# Side-chain swaps in a minibinder against a putative zinc ribbon protein

The target is a putative zinc ribbon domain-containing protein from Bacillota.

Target sequence: MKKYKNCQSCGMPFSKDAKDGGTEKNGEKSTRYCSHCYENGAFTLPHITVDGMKQIVENKIVSFGFPRFLSKFFTRSIHKLERWSGTPNKTKRL

Starting minibinder: NEEPNESAATRRRNKRKMRELIRKASDMIKEAKEMIRYLKARGDPEDIELIEELEEAVRNLKALRRILKRKLRKGEVNSEMILWLMFLVNQL

Predicted structure:
């Protein structure tokens, strides 16, 4: 059972995660983090900064045919995901 | 990446979601422009940076909307792109 539709580390939609989420140490599926980001109760890249994660997400958005400057505009909000903010994710007013 | 073997129903749903994104971008532009107008009329020097950020956001949202409209016309729509964009735009 997922708490979010998207990974709270990288933003990846869970519906596109073939493993349906990362795993906790006891083997249960994570409700918050995708299989790319989270395994055996720990983040797979535990020392990556939020800026490093933004770069990864920017590359993904560029792969859809968007210019890099626009991808950077979207990743300005990555710090609000639960992994980076330390609080449950919430919708930001623009 | 558009999946060429997606069902007709999936393609219709994706196009509807794309139009929703376009409408969301238009609503955000309208709201940002109204805030810019309000802040400029108030004339508070402490708001200058916020005004500049809002103007940048309007430019980026207009660019997003232009690209989405082009992709919709050309059929360059896939579910992964839509899910990523709907999430990221809503986080702004």
């Amino acid at each position: 059972m997922k708490k979010y539709k998207n990974c709270q580390s990288c933003g990846m939609p869970f519906s596109k995660d073939a493993k349906d989420g990362g795993t906790e140490k006891n083997g249960e599926k994570s409700t918050r983090y995708c299989s790319h980001c989270y395994e055996n109760g720990a983040f797979t890249l535990p020392h990556i900064t939020v800026d490093g994660m933004k770069q990864i997400v920017e590359n993904k958005i560029v792969s859809f045919g968007f210019p890099r400057f626009l991808s950077k505009f979207f990743t300005r909000s990555i710090h609000k995901l639960e992994r980076w903010s330390g609080t449950p994710n919430k919708t930001k007013r623009l | 990446n558009e999946e060429p073997n997606e069902s007709a129903a999936t393609r219709r749903r994706n196009k509807r979601k794309m139009r929703e994104l376009i409408r969301k971008a238009s609503d955000m532009i309208k709201e940002a422009k109204e805030m810019i107008r309000y802040l400029k009329a108030r004339g508070d020097p402490e708001d200058i940076e916020l005004i500049e950020e809002l103007e940048e956001a309007v430019r980026n949202l207009k660019a997003l909307r232009r690209i989405l409209k082009r992709k919709l016309r050309k059929g360059e729509v896939n579910s992964e792109m839509i899910l990523w964009l709907m999430f990221l735009v809503n986080q702004l």

Every structure and binding outcome here is predicted rather than measured.

## K71Y, L88V and Q91H

The mutant carrying K71Y, L88V and Q91H scores far below the starting design, which serves as the baseline. Originally, binder Lys71 hydrogen-bonds to the backbone of target Phe64, Leu88 rests against target Ile61 and Phe74, and Gln91 hydrogen-bonds to target Asn89 and the backbone of target Lys80. The mutant has no reliable binding geometry, and no single swap can be blamed.

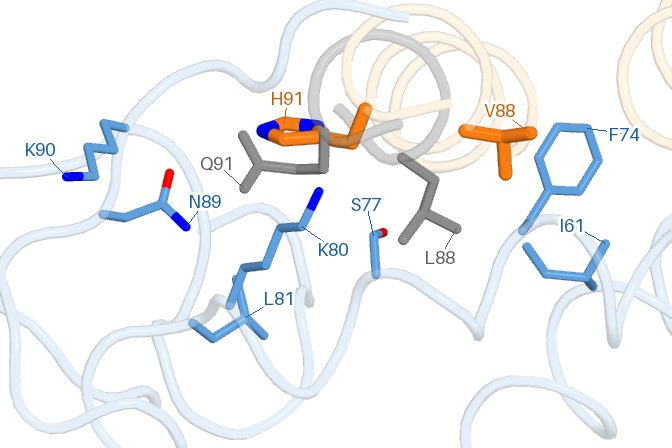
Q91H and L88V overlaid on the baseline pose near target Ile61, Phe74 and Asn89, with old side chains gray, new ones orange and target residues blue. Dashes in these pictures mark polar contacts in a single prediction; some don't hold up in repeat predictions, and the text doesn't count them.

## S79K, E80R and L92M

Together, S79K, E80R and L92M are predicted to weaken binding greatly. In the baseline, Ser79 hydrogen-bonds to target Lys16, Glu80 forms a salt bridge with target Lys60, and Leu92 touches target Phe73. New positive charges facing these lysines may be repelled, although the mutant's placement is too uncertain to confirm this.

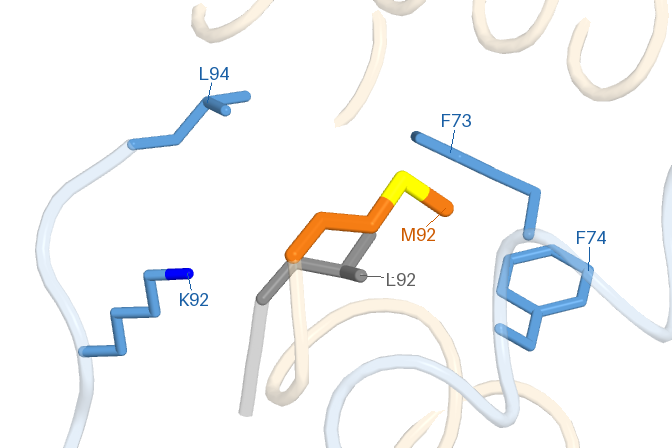
L92M overlaid on the baseline pose near target Phe73 and Phe74.

## A63M, E80D and F87M

With A63M, E80D and F87M, predicted affinity falls. Binder Met63 reaches target Phe69, and Asp80 pairs with target Lys16 and Lys60. However, Met87 trades the old ring's contacts with target Gly11 and Leu81 for Lys5 and Pro13, while binder Trp84 loses target Cys10 and Val57. Disturbed packing may outweigh the added salt bridge.

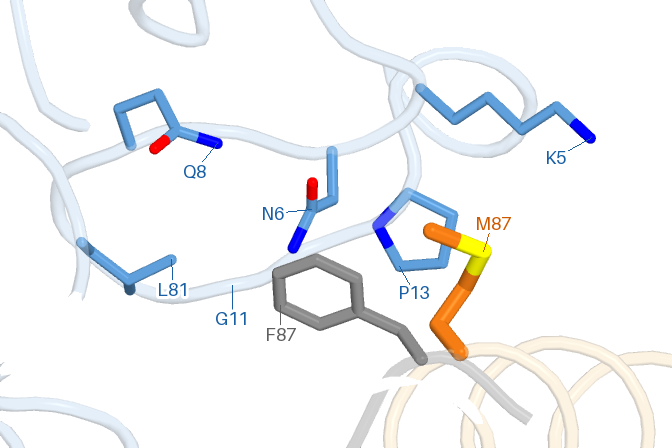
F87M beside target Asn6, Gly11, Pro13 and Leu81.

## E31N, I67E and F87V

The E31N, I67E and F87V mutant scores level with the baseline and is not kept. Binder position 31 is peripheral, and Glu67 preserves isoleucine's contacts with target Phe66 and Pro67. Binder Val87 keeps target Asn6 and exchanges Gly11 and Leu81 for Pro13, suggesting that a ring is dispensable here.

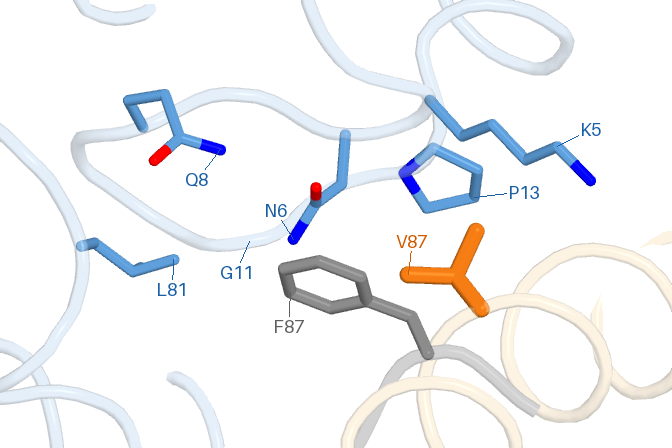
F87V beside target Asn6, Gly11 and Pro13.

## N1S, L64F and L68K

Predicted affinity falls steeply with N1S, L64F and L68K. Binder Asn1 lies outside the interface, whereas Leu64 contacts target Leu70 and Phe74, and Leu68 contacts target Phe66. No dependable complex emerges; burying lysine's charge against this hydrophobic patch is one plausible cause.

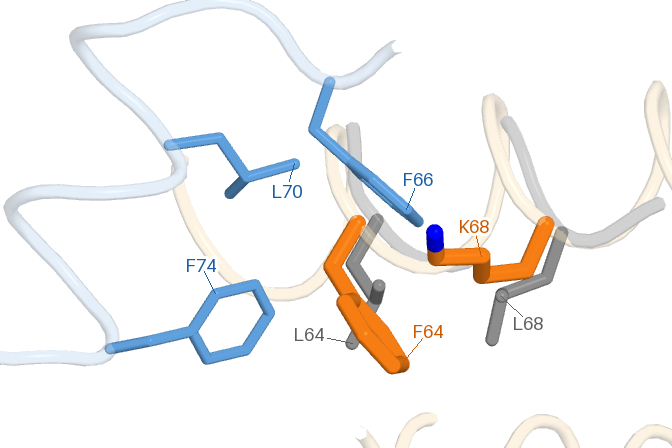
L64F and L68K overlaid on the baseline pose near target Phe66, Leu70 and Phe74.

## L83I

The L83I swap is predicted to weaken binding. Isoleucine still meets target Pro13 and Lys16, but binder Trp84 loses target Cys10 and Val57, and binder Leu85 loses target Phe74. Branching closer to the backbone may shift how the binder's third helix sits.

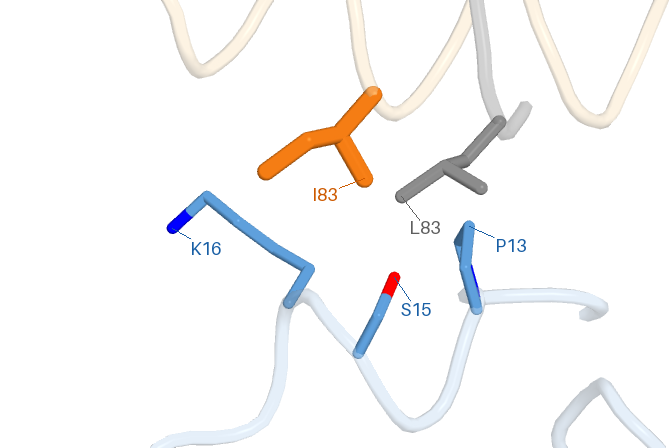
L83I beside target Pro13, Ser15 and Lys16.

## L85Q

On its own, L85Q scores far below the baseline. Leu85, on the binder's third helix, lies against target Phe66 and Phe74, and the mutant cannot be placed reliably. Glutamine probably pays to shed water between rings that offer its amide no good hydrogen-bond partner.

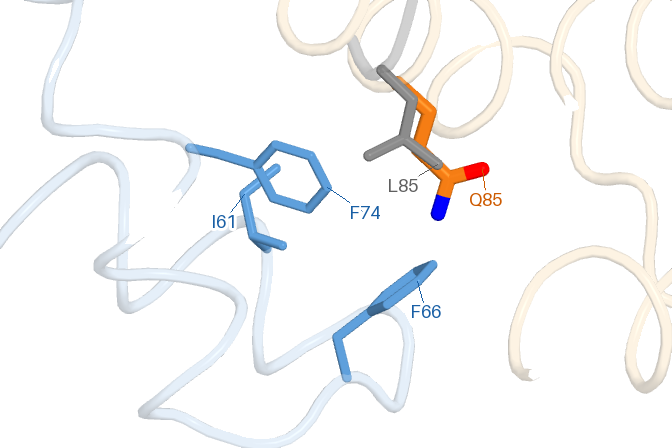
L85Q overlaid on the baseline pose near target Ile61, Phe66 and Phe74.

## L85V

With L85V, predicted affinity holds steady, and the baseline keeps leucine. Valine retains target Phe66 but no longer reaches Phe74. Set beside the glutamine result, this suggests that nonpolar character matters more here than length.

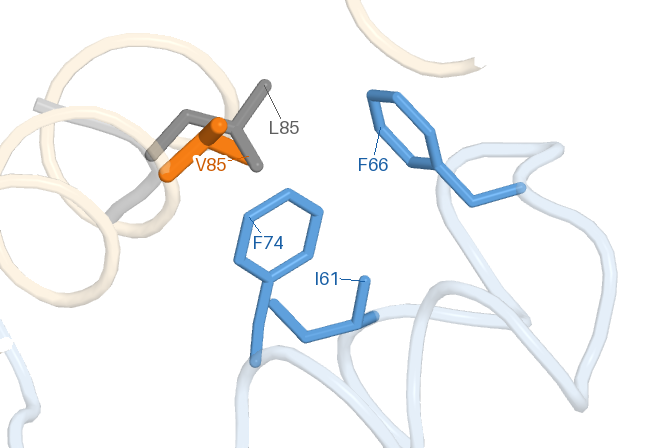
L85V beside target Ile61, Phe66 and Phe74.

## K71Q

K71Q is predicted to weaken binding severely. Lys71, on the binder's second helix, lies along target Phe66 and hydrogen-bonds to the backbone of target Phe64. Shorter, neutral glutamine may be unable to do both, though the mutant yields no trustworthy model to check.

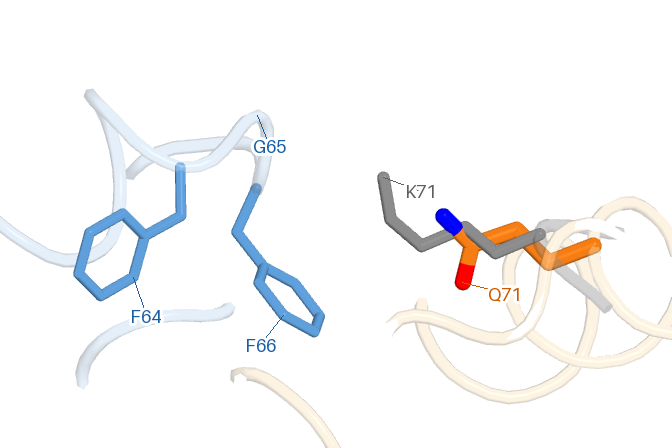
K71Q beside target Phe64, Gly65 and Phe66.

## W84S

After W84S, predicted affinity falls sharply. Binder Trp84 nestles between the target loop spanning Cys10 to Pro13 and the target helix bearing Val57, Lys60 and Phe64. Serine presumably leaves this pocket largely empty, and the mutant finds no well-defined position.

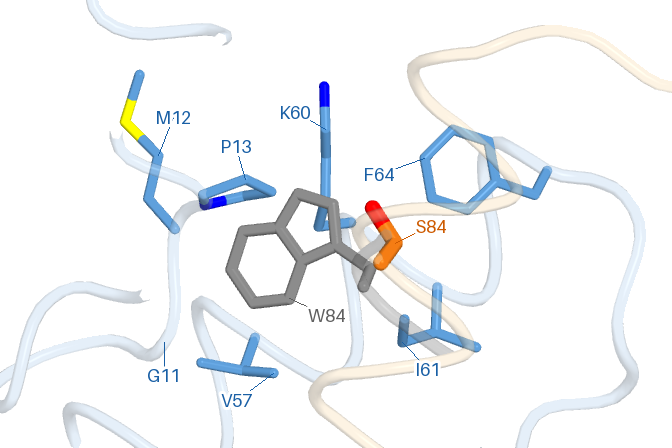
W84S overlaid on the baseline pose near target Met12, Val57 and Phe64.

## N60G, L64E and L88M

Combining N60G, L64E and L88M gives a mutant that scores far below the baseline. The original binder residues cover a hydrophobic surface formed by target Ile61, Leu70, Phe73 and Phe74. Glutamate may bury a charge there and glycine may loosen the second helix, but the mutant's contacts remain unresolved.

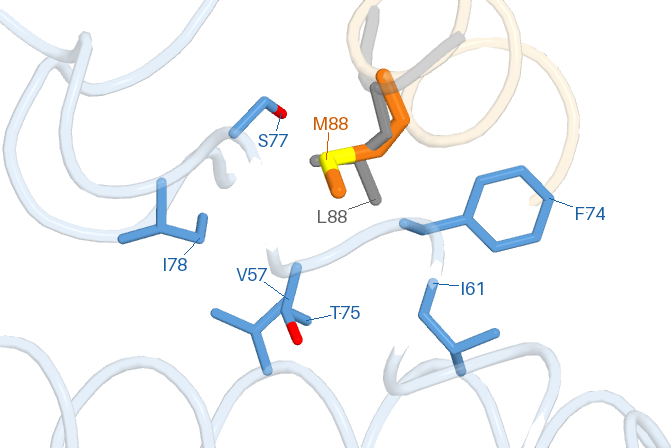
L88M overlaid on the baseline pose near target Ile61 and Phe74.

## E56N, K71Q and N90W

E56N, K71Q and N90W are jointly predicted to weaken binding greatly. Binder Glu56 only grazes target Arg76, as binder Asn90 does target Thr91 and Lys92. No convincing complex results, and since K71Q alone has a similar effect, it could account for the loss.

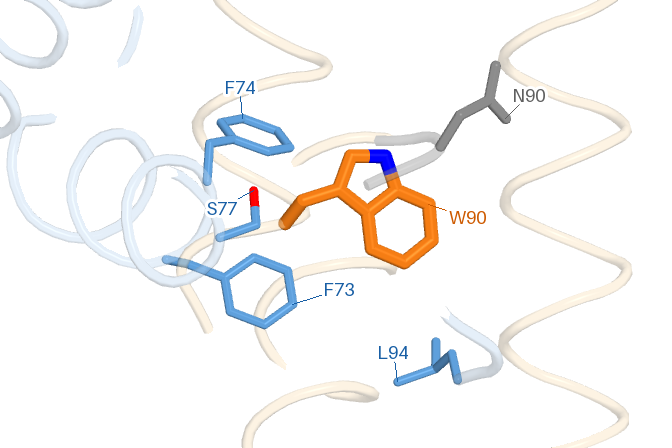
N90W overlaid on the baseline pose near target Phe73, Phe74 and Ser77.

## E80L

With E80L, predicted affinity rises, and this mutant becomes the baseline. Leucine gives up the salt bridge to target Lys60, keeps target Lys16 and Phe64, and adds Pro13. Binder Trp84 gains hydrogen bonds to the backbones of target Cys10 and Gly11 while losing target Phe64, and binder Leu85 replaces Leu88 against target Ile61. Nonpolar packing seems to seat the helix better than the charge pair does.

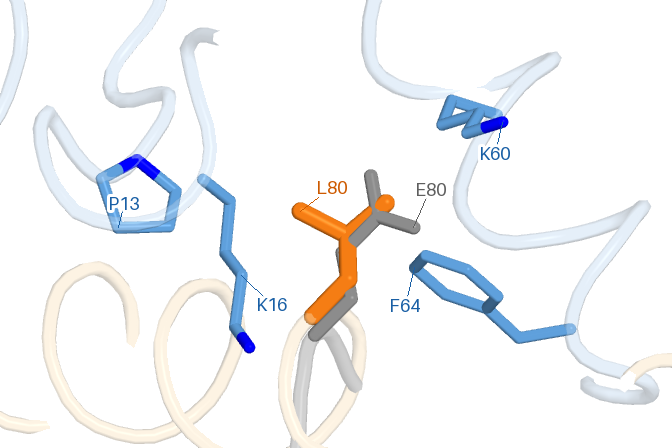
E80L beside target Pro13, Lys16, Lys60 and Phe64.

## N60S

The N60S mutant scores about the same as the new baseline and is set aside. Serine keeps asparagine's contact with target Phe73 but loses Leu70, a contact that apparently contributes little.

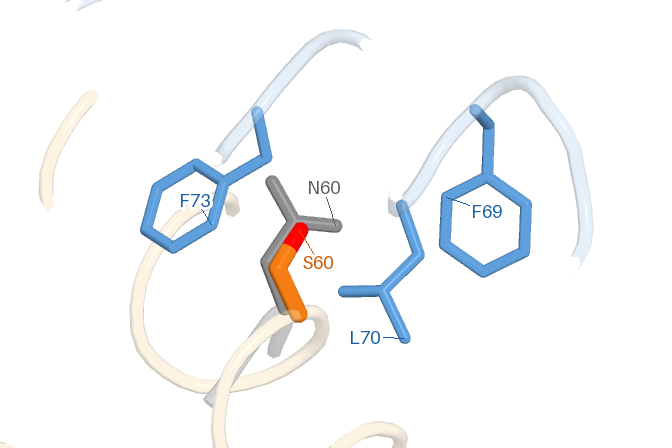
N60S beside target Phe69, Leu70 and Phe73.

## A63V, L64F and K74R

A63V, L64F and K74R together are predicted to strengthen binding, and all three enter the baseline. Binder Val63 settles against target Phe69, which alanine scarcely reaches. Binder Phe64 keeps target Phe66 and Phe74 and adds Leu70, while binder position 74 stays off the interface. Fuller hydrophobic coverage probably helps, though no swap is isolated. The result also hints that L68K drives the loss in the earlier mutant containing L64F.

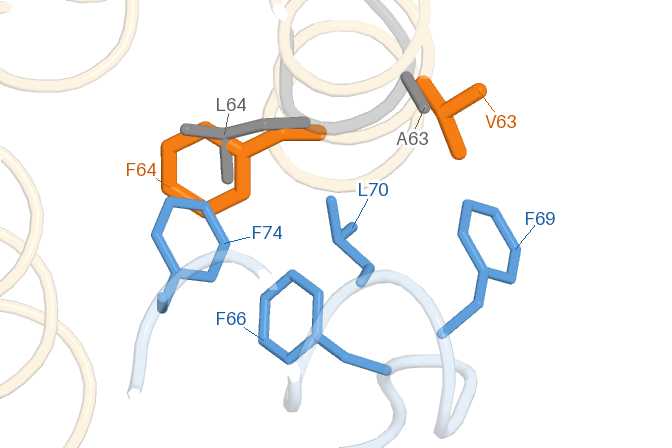
L64F and A63V beside target Phe66, Phe69, Leu70 and Phe74.

## R42L, N60S and L83D

The mutant with R42L, N60S and L83D scores below the baseline. Binder position 42 makes no lasting contact, and N60S alone is roughly neutral in the preceding baseline. Suspicion therefore falls on binder Asp83, which keeps target Pro13 but loses Lys16 despite their opposite charges. Binder Gln91 also loses its hydrogen bond to target Asn89.

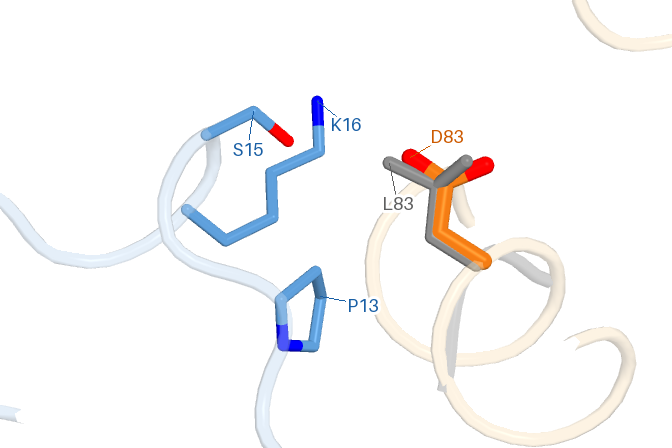
L83D beside target Pro13, Ser15 and Lys16.

## R13A

R13A leaves predicted affinity essentially unchanged and is not carried forward. Neither arginine nor alanine at this site on the binder's first helix engages the target consistently.

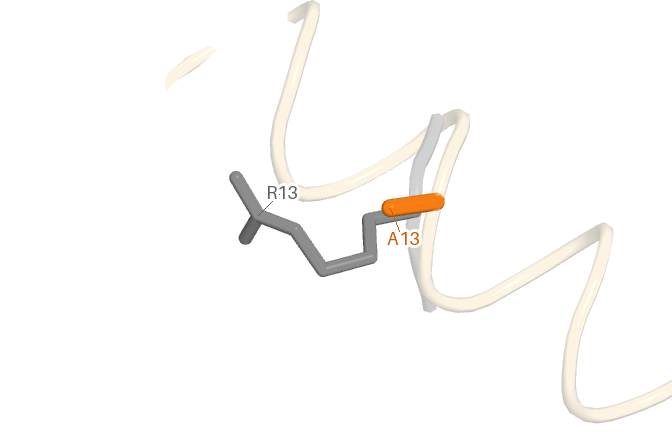
R13A, with no target residue near enough to draw.

## L85R, F87V and Q91D

With L85R, F87V and Q91D, predicted affinity falls a long way. Binder Leu85 now contacts target Ile61, Phe66 and Phe74, a likely hostile setting for arginine. Aspartate at binder position 91 may also disrupt the hydrogen bonding to target Asn89, whereas F87V is tolerated in an earlier combination. The mutant's own contacts cannot be assigned.

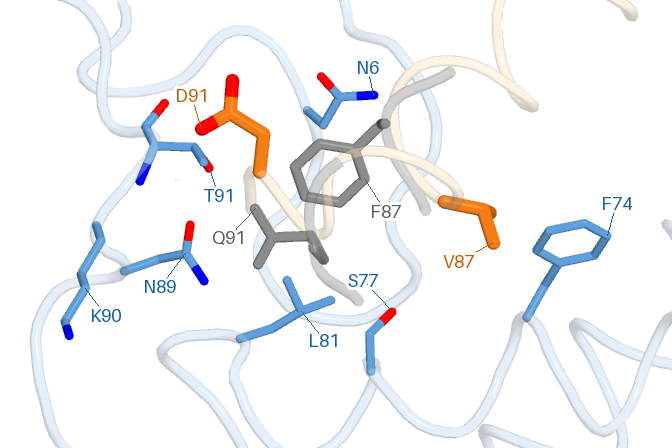
F87V and Q91D overlaid on the baseline pose near target Asn6, Leu81 and Asn89.

## W84N, F87Q and L92I

The W84N, F87Q and L92I mutant scores far below the baseline, with no credible bound arrangement. Polar amides replace the binder rings lying against the target loop around Gly11, while isoleucine replaces a leucine touching target Phe73 and Phe74. Given W84S, losing tryptophan is probably sufficient explanation.

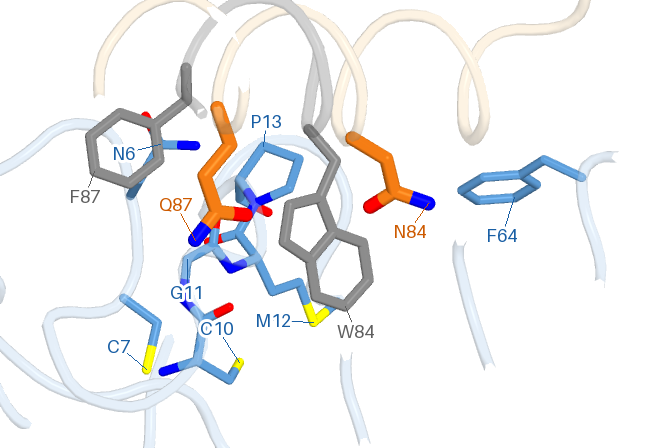
W84N and F87Q overlaid on the baseline pose near target Asn6, Cys10, Gly11 and Pro13.

## The final design and the target's preferences

The best design carries A63V, L64F, K74R and E80L and scores far above the start, with a confidently predicted interface.

Final sequence: NEEPNESAATRRRNKRKMRELIRKASDMIKEAKEMIRYLKARGDPEDIELIEELEEAVRNLKVFRRILKRKLRRGEVNSLMILWLMFLVNQL

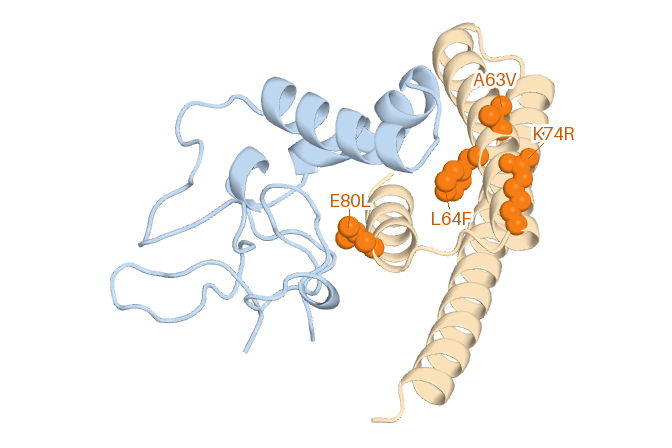
The final complex, with the target pale blue, the binder pale orange and side chains that differ from the start as orange spheres.

The predictions favor a largely hydrophobic face built from the binder's second and third helices. On the third, they favor tryptophan at 84 to fill the pocket beside target Cys10 to Pro13, leucines at 80 and 83 against target Pro13 and Lys16, and a nonpolar residue at 85, either leucine or valine, against target Phe66.

On the second helix, they favor lysine at 71, which combines packing with a hydrogen bond to the target backbone. Valine at 63 and phenylalanine at 64, gained in combination, appear to suit the patch formed by target Phe66, Phe69, Leu70 and Phe74. Binder positions 60, 67 and 87 seem to allow some variation.

The predictions disfavor small polar replacements for binder Trp84, glutamine at 71 or 85, and even the conservative isoleucine at 83. Combined swaps also argue, less directly, against charges at binder positions 64, 68, 83 and 85, and against positive residues at 79 and 80, which face the target's lysines.